Client: The target is a YCII-related domain-containing protein from the Terrabacteria group, possibly just one domain of it. Where does my nanobody sit?

Target: MEYLYRLTLIKRLLKEENWTKADEKIVTDHFHHLKSWTEEGKVVMAGRTTNEDASQFGIVIFYATNAQEAEHMMNEDPAIKKGIMKGELFPFKIALQG

Starting nanobody: EVQLAESGGGLVEPGGSLRLSCAASGRPFDILDLGWGRQAPGKQRELVATIDVLGRTSYVDSVKGRFTISRDNAKNTVYLQMNSLKPEDTAVYYCNAEHSFIRPKPRESWGQGTQVTVSS

The two are predicted to dock like this:
């Protein structure tokens, strides 16, 4: 079954000068985590908006067997788990795909 | 901060070839989208070739079939193989890097540039 989670930066990280080396490592771990799930076929796509303001967000479209598994998978994302991004889970339907 | 150092520019005859290299440091290389831009005298800088974190490439029409971008993640290096060079390819060539994840503003980094001159 398809699911989507939406990612947003926490308020502190909306200003570039507030990023620490620890924050940088967490986002690197987040990228590698999603790359691994994409290679395993769990993630359909991951991406981000390219606008430069506070309304920017990322998305992860992925497969899970049920909503409880989907929420667990979302909360294992290093960016969410270590608190540099907030995640919001939605049941999803892939209607068209290129 | 990503630091980029280009090399491999020079003077070449029309129809000749050059291989540009760009060494990157300061961030894990495998999370960067990479590219090559160029700026001819009196013109704006333009991206001519890109390669993303999945290895997917894109080219502007004027270089398609002649230029090949590649990356070596083990060497933290992006390359531009330029074949069948024409006088209109004369420009300063710049390496480009961009993050693939969300950030408060675009995190493009550009190198210092390397001159490519194709003599008539």
């Amino acid at each position: 079954m398809e699911y989507l989670y939406r990612l947003t930066l926490i308020k502190r990280l909306l200003k570039e000068e507030n990023w620490t080396k620890a924050d940088e490592k967490i986002v690197t771990d987040h990228f590698h985590h999603l790359k691994s799930w994409t290679e395993e076929g769990k993630v359909v796509m991951a991406g981000r908006t390219t606008n430069e303001d506070a309304s920017q967000f990322g998305i992860v479209i992925f497969y899970a067997t049920n909503a409880q598994e989907a929420e667990h998978m979302m909360n294992e994302d290093p960016a969410i788990k270590k608190g540099i991004m907030k995640g919001e889970l939605f049941p999803f339907k892939i209607a068209l795909q290129g | 901060e990503v630091q980029l150092a280009e090399s491999g520019g020079g003077l070449v005859e029309p129809g000749g070839s050059l291989r540009l290299s760009c060494a990157a440091s300061g961030r894990p290389f495998d999370i960067l989208d990479l590219g090559w831009g160029r700026q001819a005298p009196g013109k704006q800088r333009e991206l001519v070739a890109t390669i993303d974190v999945l290895g997917r490439t894109s080219y502007v029409d004027s270089v398609k079939g002649r230029f090949t971008i590649s990356r070596d993640n083990a060497k933290n290096t992006v390359y531009l193989q330029m074949n069948s060079l024409k006088p209109e390819d004369t420009a300063v060539y710049y390496c480009n890097a961009e993050h693939s994840f969300i950030r408060p503003k675009p995190r493009e980094s550009w190198g210092q540039g390397t001159q490519v001159t194709v003599s008539s």

Consultant: Against a helical face running from E24 to K35, a patch around L9, E16 and W19, and the strand and loop from R48 to Q56. Every structure here is modelled, so every effect on binding is a prediction. Numbering is sequential along each chain; replaced residues are the binder's, and their partners are the target's.

Client: The first trial is D30N in CDR1 with S100D in CDR3. D30 hydrogen-bonds to H32, while S100 touches F31 and bonds to R48 through the backbone. How would you characterise the outcome?

Consultant: Predicted binding is greatly impaired, so the start remains the running best. No reliable pose emerges, leaving the cause open.

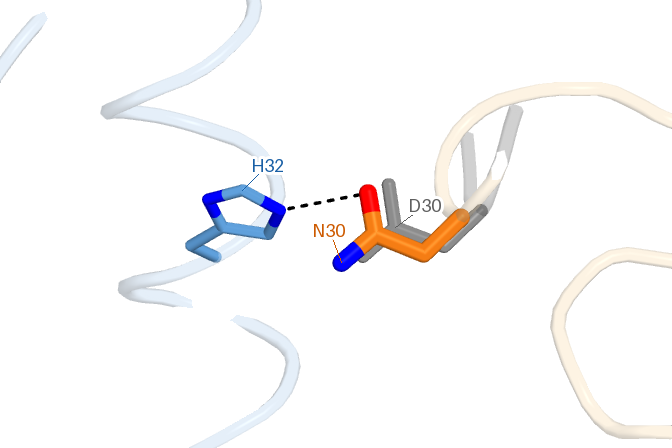
D30N beside the target's H32, with the old side chain gray, the new one orange and target residues blue. Here and below, any dashes link polar atoms that lie close in one sampled model; the text goes by what most predictions agree on, which may be fewer bonds.

Client: Take E98D with S100E in CDR3, where E98 forms a salt bridge with R48. Does this retain, exceed or fall short of the running best?

Consultant: It roughly retains the predicted binding and is not adopted. The shorter D98 scarcely reaches R48, while E100 keeps the backbone bond. That salt bridge may be dispensable.

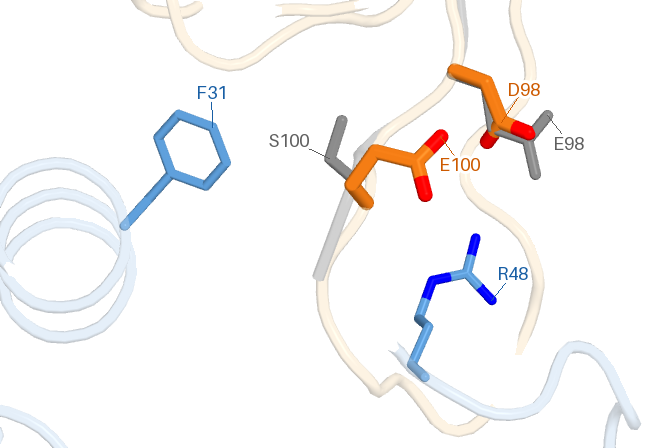
S100E and E98D with the target's F31 and R48.

Client: Now I31E in CDR1 and P104V in CDR3. I31 rests against F31 and H32, and P104 against L14, E16 and W19. Does the variant hold on as well?

Consultant: Yes, and better in the prediction, making it the running best. E31 keeps both neighbours and hydrogen-bonds to T28, V104 meets L14, E52 and D53, and the binder's F101 gains H30 and F31. Glutamate may suit this partly polar helix, or valine may let the loop resettle; the credit cannot be divided.

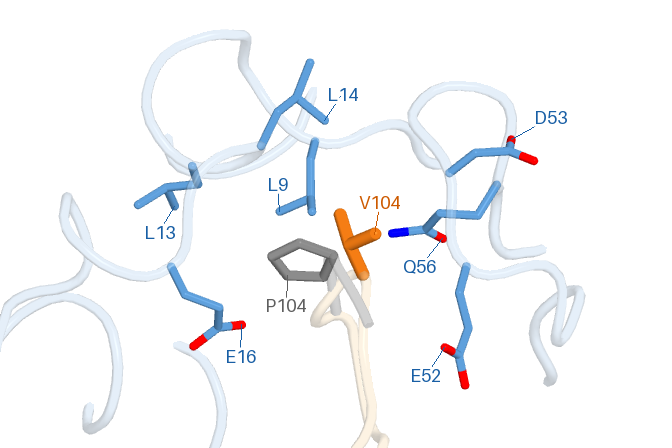
P104V among the target's L9, L13, L14, E16, E52, D53 and Q56.

Client: Is F101M with P106G a stronger binder? In CDR3, F101 lies against H30 and F31, and P106 against E52.

Consultant: Yes, it is predicted to be stronger and becomes the running best. M101 keeps the same partners, G106 only brushes E16, and the binder's H99 settles against V27 and F31. A flexible side chain and a freer backbone may together fit the loop to the helix.

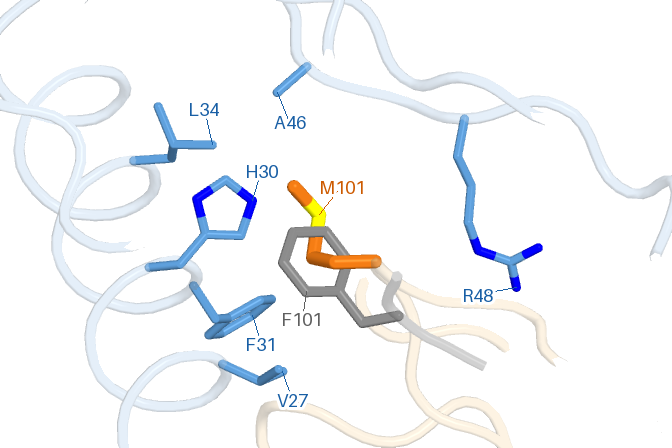
F101M with the target's V27, H30, F31, L34, A46 and R48.

Client: If we make S100F and R103I, do we lose affinity? S100 has its backbone bond to R48; R103 bonds to T50 and Q56 and pairs with E52.

Consultant: Yes, predicted affinity falls sharply, and no convincing pose is found. Isoleucine cannot form that salt bridge, and phenylalanine may crowd the strand.

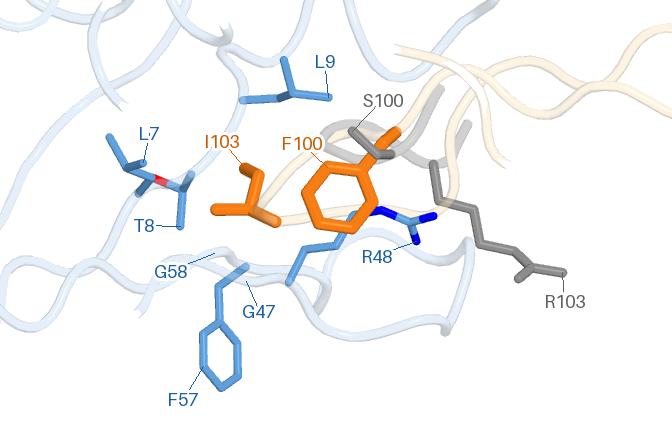
R103I and S100F, overlaid on the earlier pose, near the target's L7, L9, R48 and F57.

Client: What is the outcome of R27F with G106S? R27, in CDR1, makes a salt bridge with E24 and a hydrogen bond to T28; G106 grazes E16.

Consultant: Modelled binding is severely impaired. S106 reaches E16, but F27 hardly meets E24, and the binder's D30 loses its bonds to H32 and K35. A nonpolar ring may unsettle CDR1 on this polar surface, though serine could also stiffen CDR3.

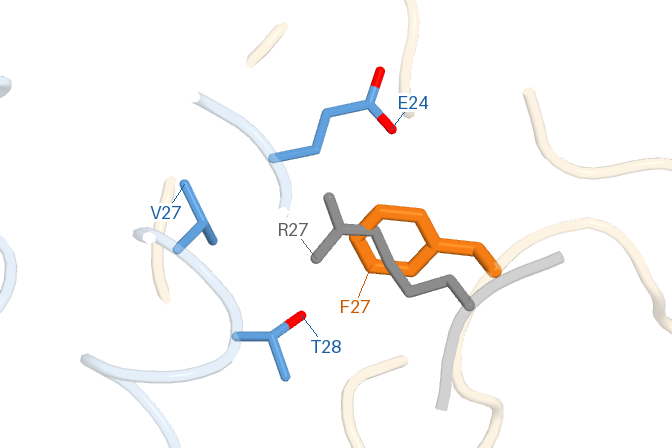
R27F beside the target's E24, V27 and T28.

Client: How does D30Y with E98D compare with the running best? D30 bonds to H32 and K35, and E98 pairs with R48.

Consultant: It is predicted to fall far short. Y30 touches F31 and still bonds to H32 but gives up K35, while D98 has no lasting partner. Since E98D was tolerated in an earlier pairing, I suspect the loss of the small acid at 30.

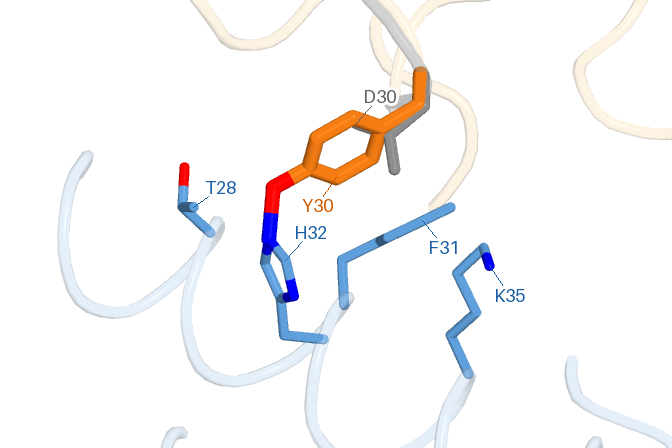
D30Y with the target's T28, F31, H32 and K35.

Client: With R27K and S100M, does it hold on as well? R27 engages E24 and T28, and S100 the R48 backbone bond.

Consultant: No, it is expected to hold far less well, with no dependable pose. Lysine keeps the charge, so its different bonding geometry or methionine's bulk may be responsible.

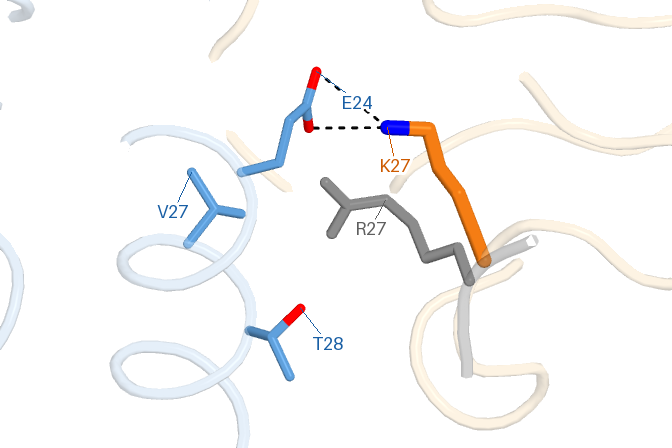
R27K near the target's E24, V27 and T28.

Client: Is I102Y with V104T stronger? In CDR3, I102 nestles among L9, W19, V27 and M85, while V104 now only skims the surface around L14 and E16.

Consultant: No, it is predicted to be much weaker. Y102 keeps W19 and V27 but loses L9 and M85, and T104 remains loosely engaged. A broad ring probably fits this hydrophobic pocket poorly.

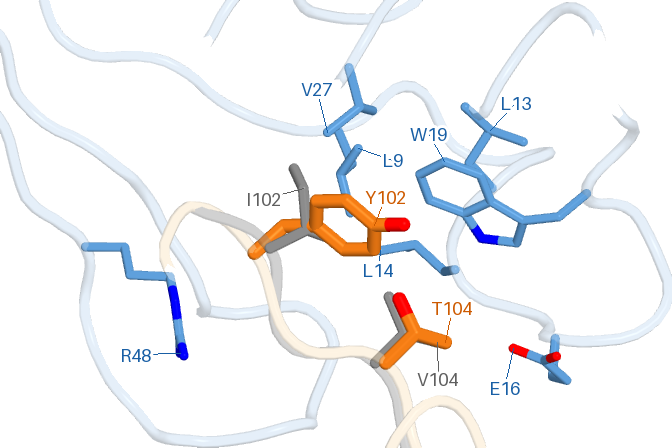
I102Y and V104T with the target's L9, L13, L14, E16, W19, V27 and R48.

Client: Do we lose affinity with I102F and R103Y? I102 fills that pocket, and R103 engages T50, E52 and Q56.

Consultant: Yes, computed affinity falls. F102 also loses L9 and M85. Y103 lies against E52 and Q56 but lacks the salt bridge and the T50 bond. Either ring could be costly.

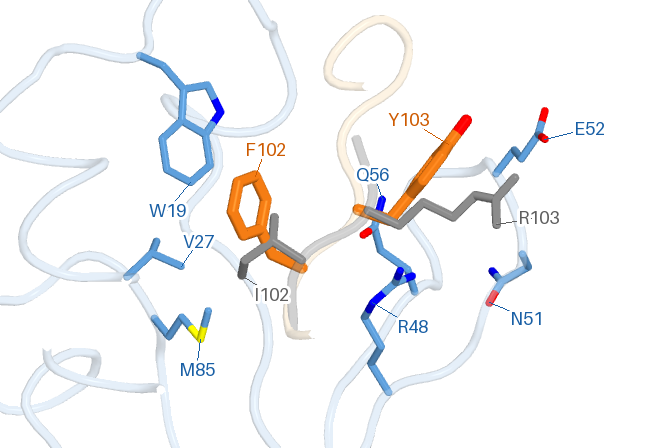
R103Y and I102F with the target's W19, V27, R48, E52, Q56 and M85.

Client: Characterise S100E with R107K. S100 bonds to R48, while R107, in CDR3, lies against E16 and W19 and pairs with E24.

Consultant: Predicted binding is heavily impaired, although E100 adds a salt bridge to R48. K107 keeps E24 but leaves W19, and the binder's H99 loses F31 and its R48 backbone bond. The new charge pair may displace the loop; S100E was tolerated alongside E98D, so context seems to matter.

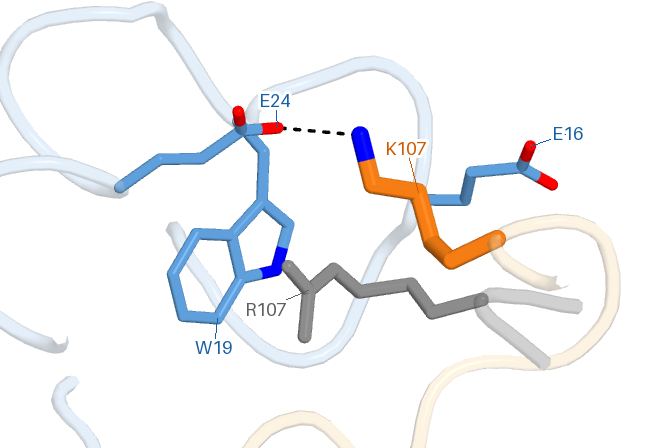
R107K with the target's E16, W19 and E24.

Client: Where does S100D with M101I stand against the running best? S100 bonds to R48, and M101 touches H30 and F31.

Consultant: It falls well short in the prediction. Both new residues keep those contacts, so the size of the drop is hard to explain. Elsewhere, the binder's E31 loses H32 and its H99 loses F31.

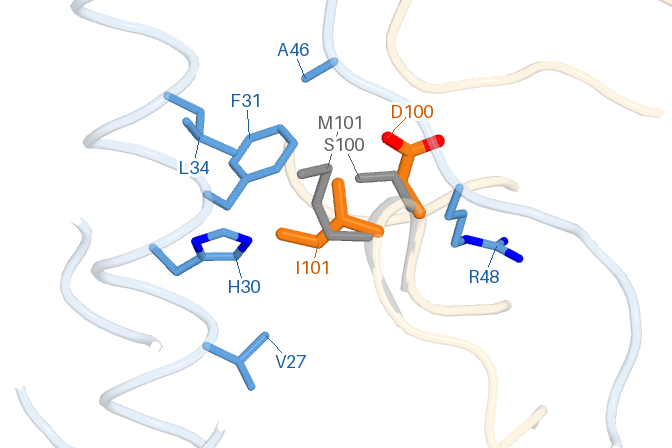
M101I and S100D with the target's V27, H30, F31, L34, A46 and R48.

Client: Does S100D with K105P hold on as well? Besides the bond from S100 to R48, K105 in CDR3 rests on E52.

Consultant: No, its modelled hold is far weaker. D100 keeps the backbone bond, but the binder's H99 loses its own, and P105 makes only glancing contact. Every S100D variant so far fares badly, which casts suspicion on aspartate without isolating it.

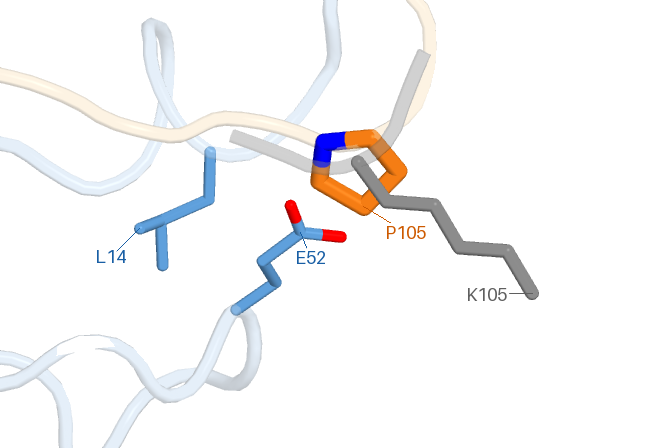
K105P near the target's L14 and E52.

Client: Is R27H with R107K stronger? Both arginines pair with E24; R27 also bonds to T28, and R107 touches E16 and W19.

Consultant: No, it is predicted to bind about as well, and the running best stays. H27 makes only faint contact, while K107 keeps the arginine's partners and the binder's E31 gains a bond to H32. So the salt bridge from 27 seems inessential, and R107K alone is unlikely to explain the earlier drop.

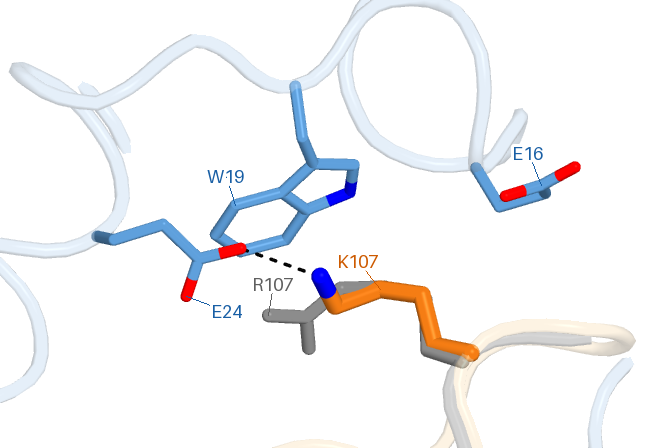
R107K beside the target's E16, W19 and E24.

Client: If we make E98Q and S100A, do we lose affinity? E98 pairs with R48 but sits near the like-charged E52, and S100 has the backbone bond.

Consultant: No, we gain predicted affinity, and this becomes the running best. Q98 has no persistent contact, A100 keeps the bond to R48, and the binder's R103 now leans on R48 too. Removing repulsion from E52 may help, as may shedding a hydroxyl that the backbone bond does not need.

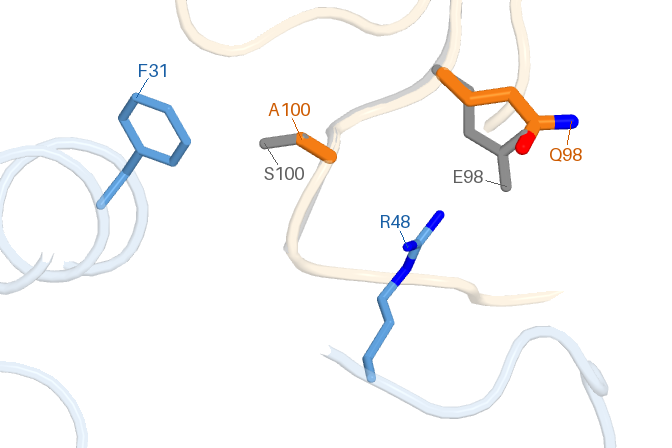
S100A and E98Q with the target's F31 and R48.

Client: What comes of H99P with I102L? H99 touches V27 and F31 and bonds to R48 through the backbone; I102 contacts L9, W19 and V27.

Consultant: Predicted binding is impaired. L102 keeps those partners, but P99 largely lets go of the target. Proline is the likelier cause, since it restricts the backbone and cannot replace histidine's contacts.

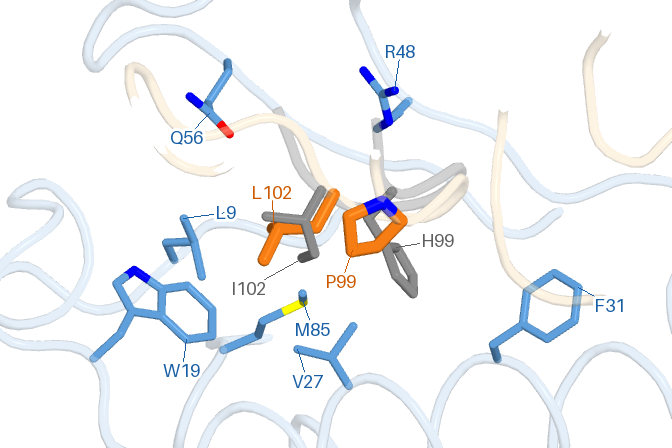
I102L and H99P with the target's L9, W19, V27, F31, R48, Q56 and M85.

Client: Which design is best overall?

Consultant: The one carrying I31E, E98Q, S100A, F101M, P104V and P106G. It is predicted to bind far better than the start, with a confidently modelled interface.

Final nanobody: EVQLAESGGGLVEPGGSLRLSCAASGRPFDELDLGWGRQAPGKQRELVATIDVLGRTSYVDSVKGRFTISRDNAKNTVYLQMNSLKPEDTAVYYCNAQHAMIRVKGRESWGQGTQVTVSS

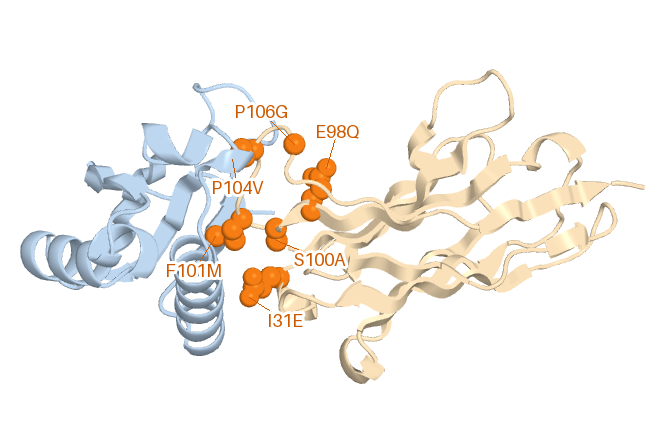
The final complex, with the target pale blue, the binder pale orange and changed side chains as orange spheres.

Client: What does this target want from a binder?

Consultant: The predictions favor a CDR3 whose residues 99 and 100 make backbone bonds to the target's R48, with histidine at 99, a small neutral residue at 100 and glutamine at 98. They favor methionine at 101 against H30 and F31, isoleucine at 102 among L9, W19 and V27, arginine at 103 by T50, E52 and Q56, valine and glycine at 104 and 106, and a positive charge at 107 for E24. In CDR1, they favor acids at 30 and 31 facing T28, H32 and K35, with arginine or perhaps histidine at 27.

They disfavor aspartate or large hydrophobic residues at 100, aromatic rings at 102, and proline at 99 or 105. Because every replacement comes paired with another, these preferences remain inferences.